# A helical minibinder on the surface of the toxin RelE

The surface of the bacterial addiction module toxin RelE covered by this 71-residue minibinder combined several strands with neighbouring helices and loops. All structures and outcomes here came from computation, and none was measured experimentally.

Target sequence: MSPRLFKTKRFSMQVGKAWIDDDELREAFTEMLNGQGDNLGGGVWKKRLNANRHRSIVLAKGGHYWIYQFLYAKKDQSNISPRQLADLRKLAKTYGGLTEMEIQRLLDMKEFVEIPHE

Starting binder sequence: DKKDRREFEKQFYYYLAGDLAAVFRLFGNKNPKKFEKLLERAMKFFPEDSEEYKELKRARDEVRERRRRRQ

The predicted pose of the binder on its target:
Amino acid sequence: MSPRLFKTKRFSMQVGKAWIDDDELREAFTEMLNGQGDNLGGGVWKKRLNANRHRSIVLAKGGHYWIYQFLYAKKDQSNISPRQLADLRKLAKTYGGLTEMEIQRLLDMKEFVEIPHE
Amino acid sequence: DKKDRREFEKQFYYYLAGDLAAVFRLFGNKNPKKFEKLLERAMKFFPEDSEEYKELKRARDEVRERRRRRQ
């Protein structure tokens, strides 16, 4: 079963402001599927974007859904704290347990935006 | 710098709480105790008179209310 790629409503606003398009998000996703990126465990990834000027947090617990969740500039923060990581893992677990129907409801309500890929 | 770290933490928790709130509103209490504690942690980063604090508090109070009804 092919993994599915999404960005949250809030992440979509962030990348719009940073002029980061879906082609870059798709390329970064492919790189993460090949093990390229910082796998923080518990379904949490940190991935460089925008010629290394930004970092993204991507949630992929269970490997079925990959969700771009948070974008930040490298200059603002280089490390996620242990507490922040624990909280991210809670969201990753929640997203990883969503059924296909629940995903569709998030799409219908525009809380998720799906990024088509191969 | 400590000011930049504080602003990063405010943005991080506000966005994280917002994403969890969306799940809660659509699907109910998938992790209500953990969500309530996260909302309380997020609230600590905002002045009590800020719009962000008020939004987080409304969400936290709603989670508490729904948990109370189910006891």
């Amino acid at each position: 079963m092919s993994p599915r790629l999404f960005k949250t409503k809030r992440f979509s606003m962030q990348v719009g402001k940073a002029w980061i398009d879906d082609d870059e998000l798709r390329e970064a996703f492919t790189e993460m599927l090949n093990g390229q990126g910082d796998n923080l465990g518990g379904g949490v990834w940190k991935k460089r974007l925008n010629a290394n000027r930004h970092r993204s947090i991507v949630l992929a617990k269970g490997g079925h859904y990959w969700i771009y969740q948070f974008l930040y500039a490298k200059k603002d923060q280089s490390n996620i704290s242990p507490r922040q990581l624990a909280d991210l893992r809670k969201l990753a677990k929640t997203y990883g347990g969503l059924t296909e129907m629940e995903i569709q409801r998030l799409l219908d309500m525009k809380e998720f935006v799906e990024i088509p890929h191969e | 710098d400590k000011k930049d770290r504080r602003e990063f933490e405010k943005q991080f928790y506000y966005y994280l709480a917002g994403d969890l709130a969306a799940v809660f509103r659509l699907f109910g209490n998938k992790n209500p105790k953990k969500f309530e504690k996260l909302l309380e942690r997020a609230m600590k980063f905002f002045p009590e008179d800020s719009e962000e604090y008020k939004e987080l508090k409304r969400a936290r109070d709603e989670v508490r209310e729904r948990r109370r009804r189910r006891q």

The binder's first helix ran from target Phe70 and Tyr72, past Leu91, to Leu106 and Met109, while its second helix approached target Arg83 and Asp87. Each step modified the parent, meaning the best design so far.

## The second helix and the flanks of the first

Predicted affinity for Glu9Asp + Lys30Leu + Leu38Ala was compromised. In the binder's loop, Leu30 reached target Thr94 but gave up the lysine's salt bridge to Glu102 and its contact with Leu98. On the second helix, Ala38 no longer met target Asp87. These losses may have outweighed new hydrogen bonds, including one from binder Asp9 to target Gln84.

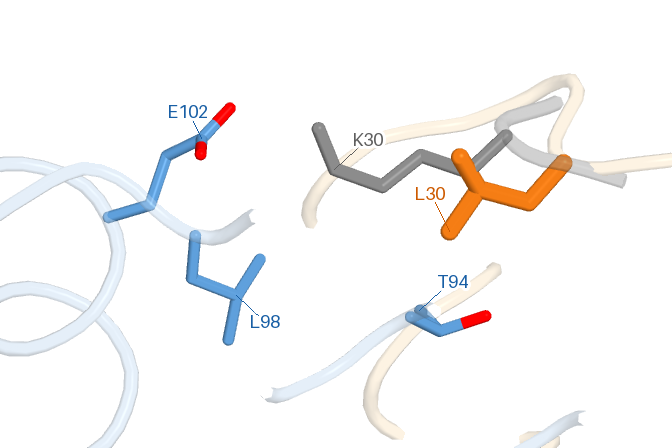
Lys30Leu near Thr94, Leu98 and Glu102, with the old side chain gray, the new one orange and target residues blue. Throughout, dashed lines are the polar contacts of just the one model drawn; the text counts only contacts that most of the models share.

In the Phe35Leu + Ala42Phe variant, modelled binding was much weaker than in the parent. Neither second-helix position had steadily touched the target, and Phe42 only grazed target Asp87. Direct contacts explained little; altered packing between the binder's helices was one possibility.

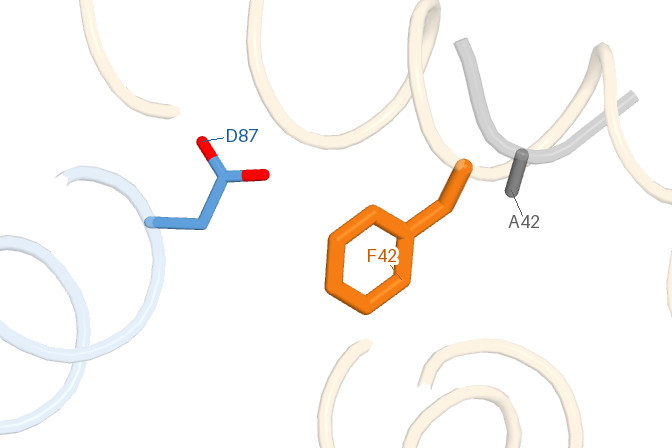
Ala42Phe beside target Asp87.

The computed outcome of Leu26Val + Leu38Met was a loss of target engagement. Val26, late in the first helix, left target Met109 and gained Glu102 and Arg105, while neighbouring binder Phe27 lost Arg105 and Leu106. Met38 kept target Asp87 and added Lys90. The shorter, branched valine may have unsettled the packing around Phe27.

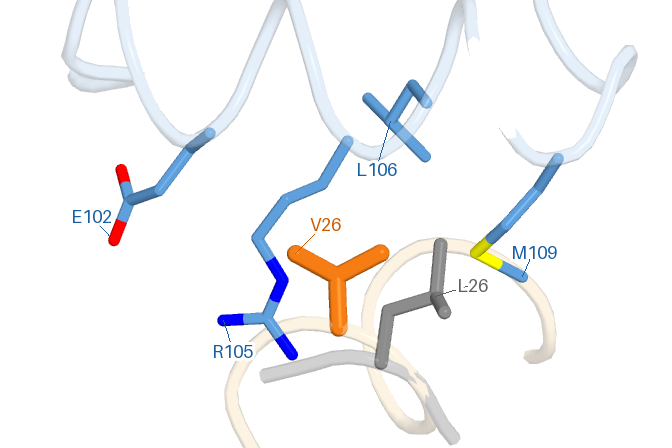
Leu26Val among target Glu102, Arg105, Leu106 and Met109.

Gly18Met + Arg41Lys left predicted affinity essentially unaltered. Met18 lay against target Arg10, which glycine had hydrogen bonded through its backbone. Lys41 lacked the arginine's salt bridge to target Asp87 and stayed near the like-charged Arg83. Either both changes mattered little or they offset each other.

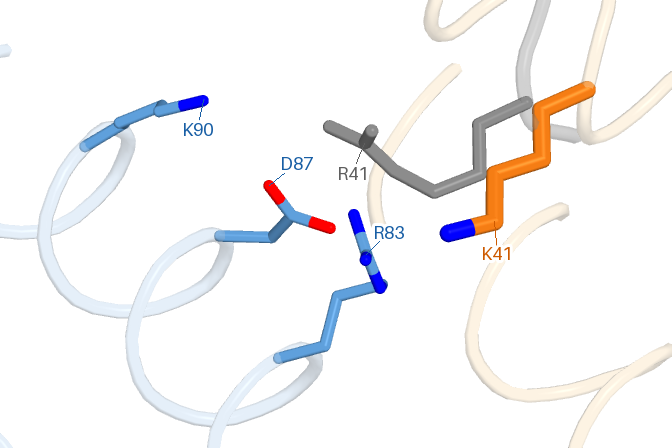
Arg41Lys with target Arg83, Asp87 and Lys90.

## Along the first helix

With Arg5Leu + Phe12His + Leu26Met, binding was predicted to be far weaker, and the binder could not be placed reliably on the target. In the parent, Arg5 had skimmed target Gln77, Phe12 had nestled against Phe70, Gln84 and Leu88, and Leu26 had met Leu106 and Met109. Polar histidine plausibly suited the largely nonpolar site of Phe12 poorly, but no new contacts could be assessed.

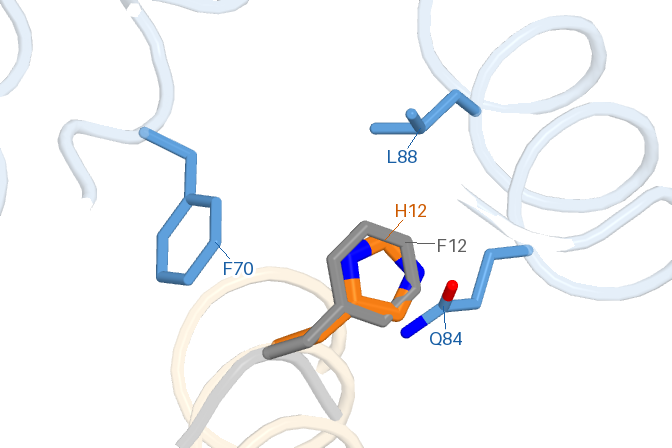
Phe12His with target Phe70, Gln84 and Leu88.

For Asp4Glu + Gly18Val + Ala22Leu, the computed result was an improvement in engagement. Val18 packed against target Arg10 in place of the backbone hydrogen bond, and Leu22 added target Leu106 to the alanine's contact with Glu111. Binder Leu16 and Leu20 also gained target Leu88 and Thr94, respectively. Broader nonpolar packing may have outweighed the approach of Glu4 to the like-charged target Asp76. All three replacements passed into the new parent.

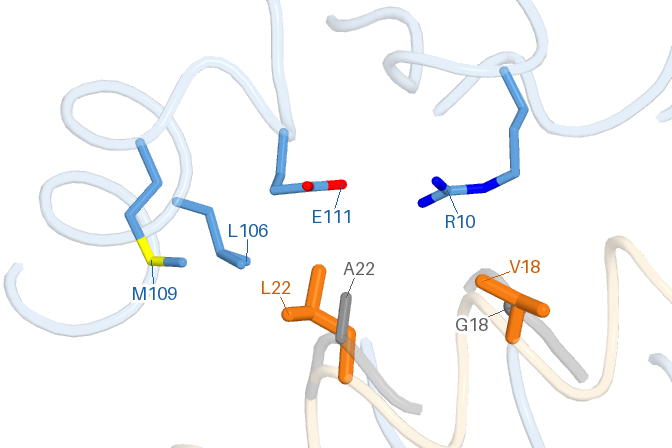
Ala22Leu and Gly18Val near target Arg10, Leu106, Met109 and Glu111.

Predicted affinity for Phe8Met + Tyr13Ser was severely compromised. Met8 retained the phenylalanine's contacts with target Phe70, Tyr72 and Gln77, although without an aromatic ring. Ser13 lost the tyrosine's packing against target Gln84 and Asp87 and its hydrogen bond to Asp87. The shortened side chain at position 13 was the more visible suspect.

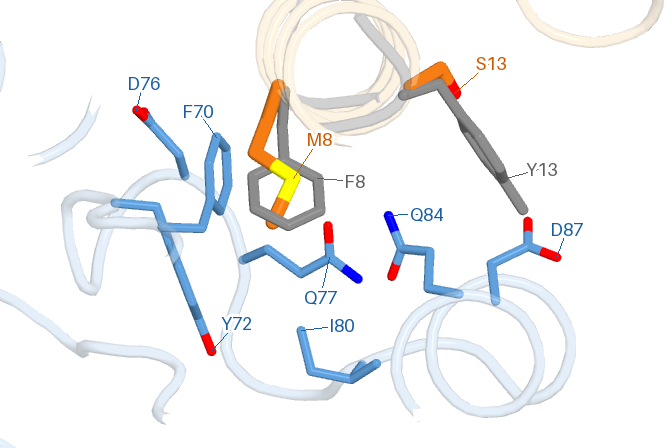
Phe8Met and Tyr13Ser with target residues including Phe70, Tyr72, Gln77, Gln84 and Asp87.

In the Leu16Ala + Val23Ile variant, modelled binding fell far below the parent's. Leu16, midway along the helix, had rested on target Asp87, Leu88 and Leu91, whereas alanine only brushed Gln69 and Leu91. Ile23 kept target Tyr95 and exchanged Thr94 for Leu98 and Leu106. Removing the leucine probably left a gap in the hydrophobic centre that isoleucine could not offset.

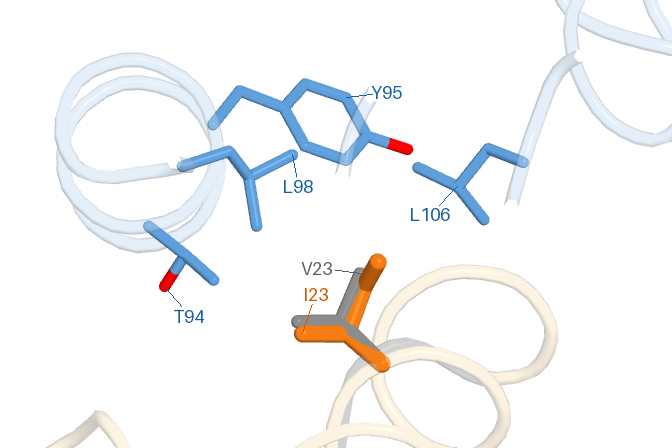
Val23Ile among target Thr94, Tyr95, Leu98 and Leu106.

The predicted effect of Glu9Leu + Phe45Tyr on engagement was an improvement. Leu9 settled against target Gln84, which glutamate had scarcely reached, perhaps extending the packing beside binder Phe12 and Tyr13. Position 45, on the second helix, made no lasting target contact with either ring, so any contribution was presumably indirect. Both replacements were carried forward.

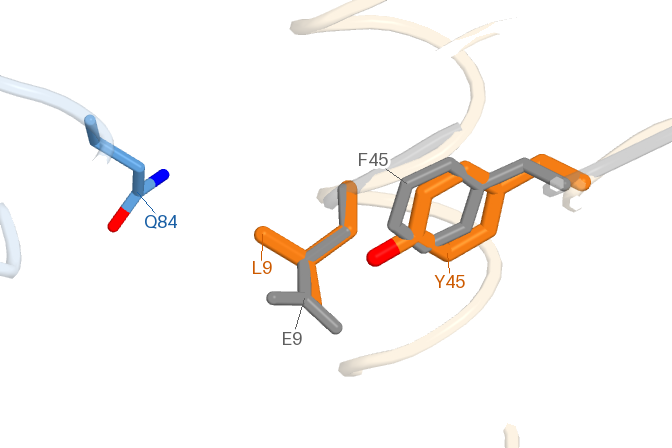
Glu9Leu and Phe45Tyr, with target Gln84.

## Around target Arg10, Phe70 and Asp87

Computed affinity for Phe8His + Tyr15Thr + Arg41Glu was reduced. His8 kept the phenylalanine's partners, added target Asp76 and hydrogen bonded to Gln77. Thr15 held target Arg10 and Phe70 but lost Gln14, and Glu41 lost the arginine's contacts, including the salt bridge to Asp87. Thinner aromatic packing or an acid near Asp87 could have been responsible.

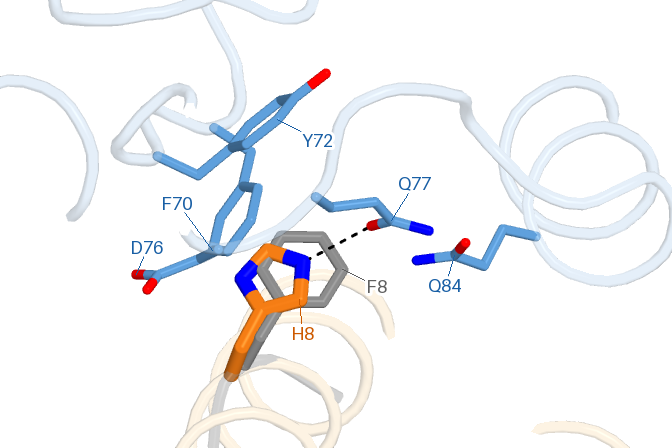
Phe8His with target Phe70, Tyr72, Asp76, Gln77 and Gln84.

With Leu38Ser + Arg41Ser, the modelled association was much weaker than the parent's. Both second-helix side chains withdrew from target Asp87, as did the packing of binder Tyr13. Ser38 hydrogen bonded to target Lys90, and Ser41 just reached Arg83. Two small polar residues may have left this edge of the interface poorly supported.

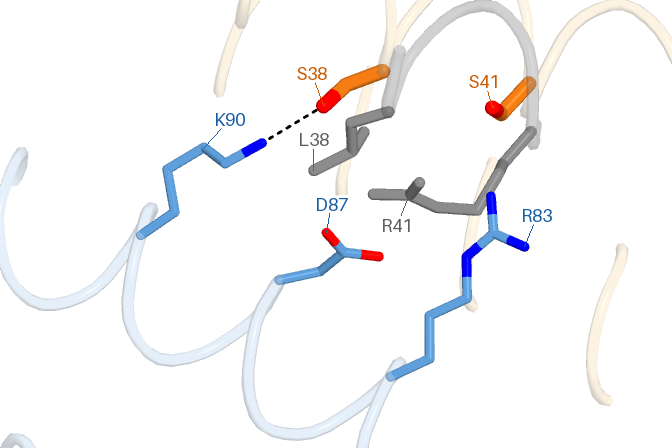
Arg41Ser and Leu38Ser beside target Arg83, Asp87 and Lys90.

Gln11Leu + Asp19Glu + Lys30Arg produced a predicted loss of engagement. Leu11 still touched target Phe70, and Arg30 preserved the salt bridge to Glu102. Glu19 kept the salt bridge to target Arg10, gained Thr8 and moved its hydrogen bond from Gln69 to Tyr95. The longer acid may have fitted less well, but the contacts gave no clear explanation.

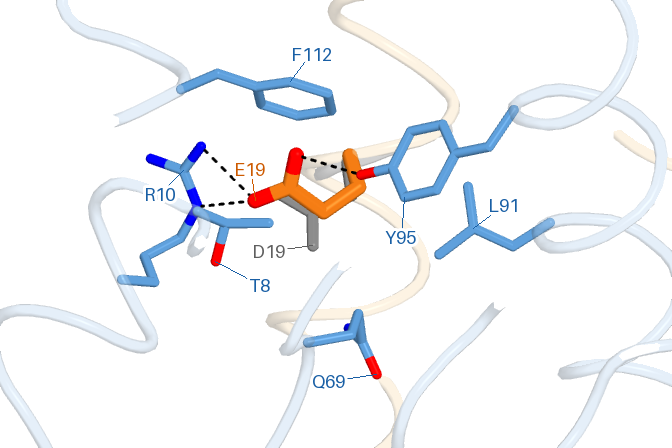
Asp19Glu with target Thr8, Arg10, Gln69, Leu91, Tyr95 and Phe112.

Predicted affinity for Tyr15Asn + Arg41Ser was about the same as the parent's. Asn15 lost target Gln14 but kept Phe70 and hydrogen bonded to Arg10, where tyrosine had packed. Ser41 made no steady contact. The salt bridge to target Asp87 thus appeared dispensable here, which pointed to Leu38Ser, alone or in combination, as the source of the earlier double-serine loss.

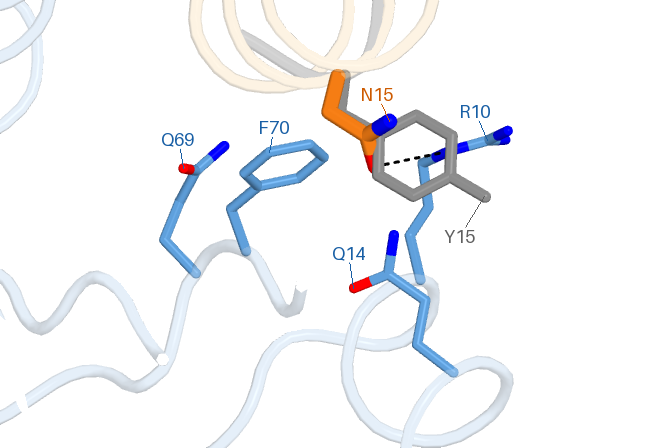
Tyr15Asn near target Arg10, Gln14, Gln69 and Phe70.

## Between target Leu98 and Glu111

In the Gln11Tyr + Phe27Lys + Arg41Tyr variant, computed binding was far weaker. Phe27, at the end of the first helix, had lain among target Leu98, Glu102, Arg105 and Leu106. Lys27 retained only Glu102, now through a salt bridge, and added a hydrogen bond to the Gly97 backbone. Tyr11 had little contact with target Phe70, and Tyr41 had no steady partner. The new polar bonds seemed a poor substitute for the ring's broad packing.

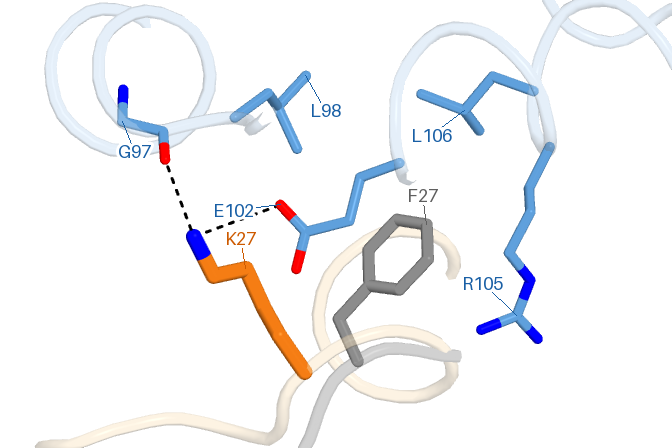
Phe27Lys among target Gly97, Leu98, Glu102, Arg105 and Leu106.

The modelled outcome of Leu22Met + Phe27Ile was a large loss of engagement. Ile27 touched only target Glu102, and Met22 kept Glu111 but lost Leu106. Binder Leu16 also parted from target Leu88. Since isoleucine is nonpolar too, position 27 probably needed the size and flat shape of phenylalanine as well as its hydrophobicity.

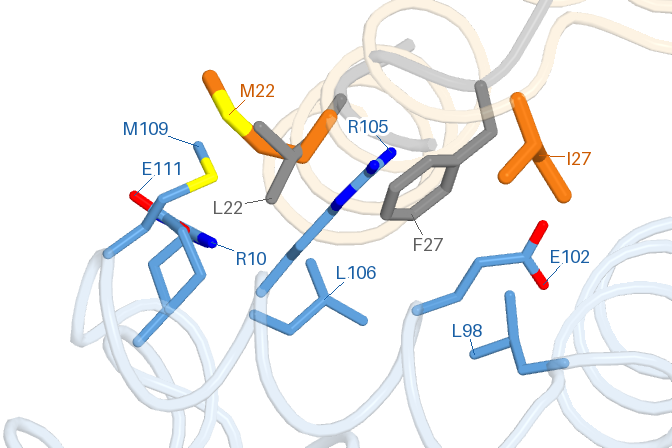
Phe27Ile and Leu22Met with target residues including Leu98, Glu102, Arg105, Leu106 and Glu111.

Predicted affinity for Leu22Met + Asn29Ser was compromised. Met22 kept both of the leucine's partners, target Leu106 and Glu111, and loop position 29 stayed clear of the target. Binder Leu16 and Asp19 lost target Leu88 and Leu91, respectively, as in the preceding step, suggesting that methionine shifted the helix. The milder decline with Phe27 intact also implicated Phe27Ile in that larger loss.

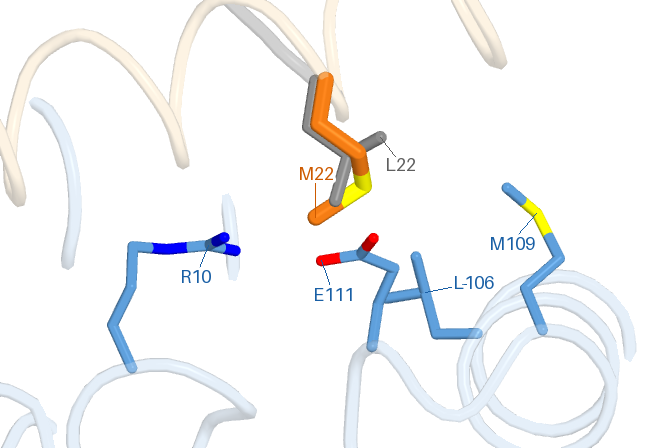
Leu22Met near target Arg10, Leu106, Met109 and Glu111.

## The face around target Phe70 and Arg10

With Phe12Thr + Val18Thr, binding was predicted to be much weaker than in the parent. Thr12 hydrogen bonded to target Gln84 but relinquished Phe70 and Leu88, and binder Phe8 also left Phe70. Thr18 lost the valine's contact with target Arg10. As with histidine earlier, a polar residue at position 12 probably disrupted the aromatic cluster.

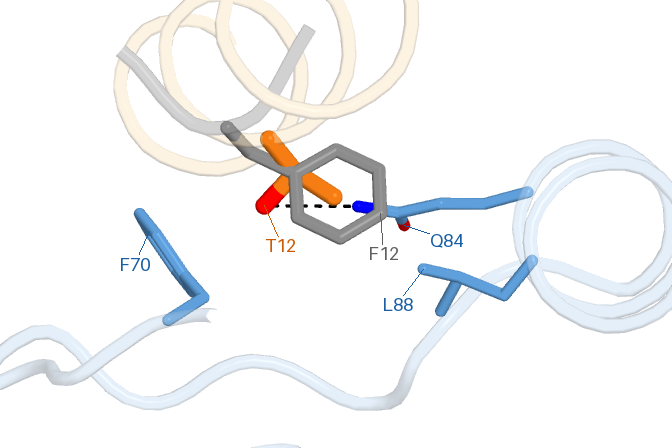
Phe12Thr with target Phe70, Gln84 and Leu88.

## The complete interface

The best design carried Asp4Glu + Glu9Leu + Gly18Val + Ala22Leu + Phe45Tyr. It was predicted to bind better than the starting design, and its interface was modelled with confidence.

Final binder sequence: DKKERREFLKQFYYYLAVDLALVFRLFGNKNPKKFEKLLERAMKYFPEDSEEYKELKRARDEVRERRRRRQ

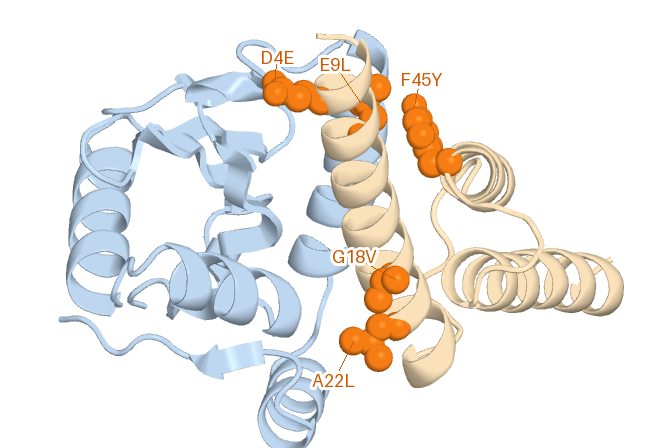
The final complex, with the target pale blue, the binder pale orange and side chains differing from the start as orange spheres.

The predictions favored a continuous nonpolar face along the binder's first helix, although every step combined replacements and individual roles remained inferences. The apparent anchors were Phe12 against target Phe70 and Leu88, Leu16 against Leu88 and Leu91, and Phe27 between Leu98 and Leu106. Binder Phe8 added a ring beside target Tyr72, and Tyr13 supplied both bulk and a hydrogen bond at Asp87.

Around these anchors, the models favored aliphatic side chains: Leu9 at target Gln84, Val18 at Arg10, Leu22 at Leu106, Leu26 at Met109 and Leu38 at Asp87. The best design also kept the short acid Asp19 paired with target Arg10, and Lys30 with Glu102. Binder positions 15 and 41 appeared more tolerant, accepting asparagine and serine together.

The predictions argued against shrinking the anchors or making them polar, even when a new hydrogen bond or salt bridge resulted. They also disfavored variants with methionine at position 22, and the one combining Phe35Leu + Ala42Phe, which altered the second helix while scarcely touching the target.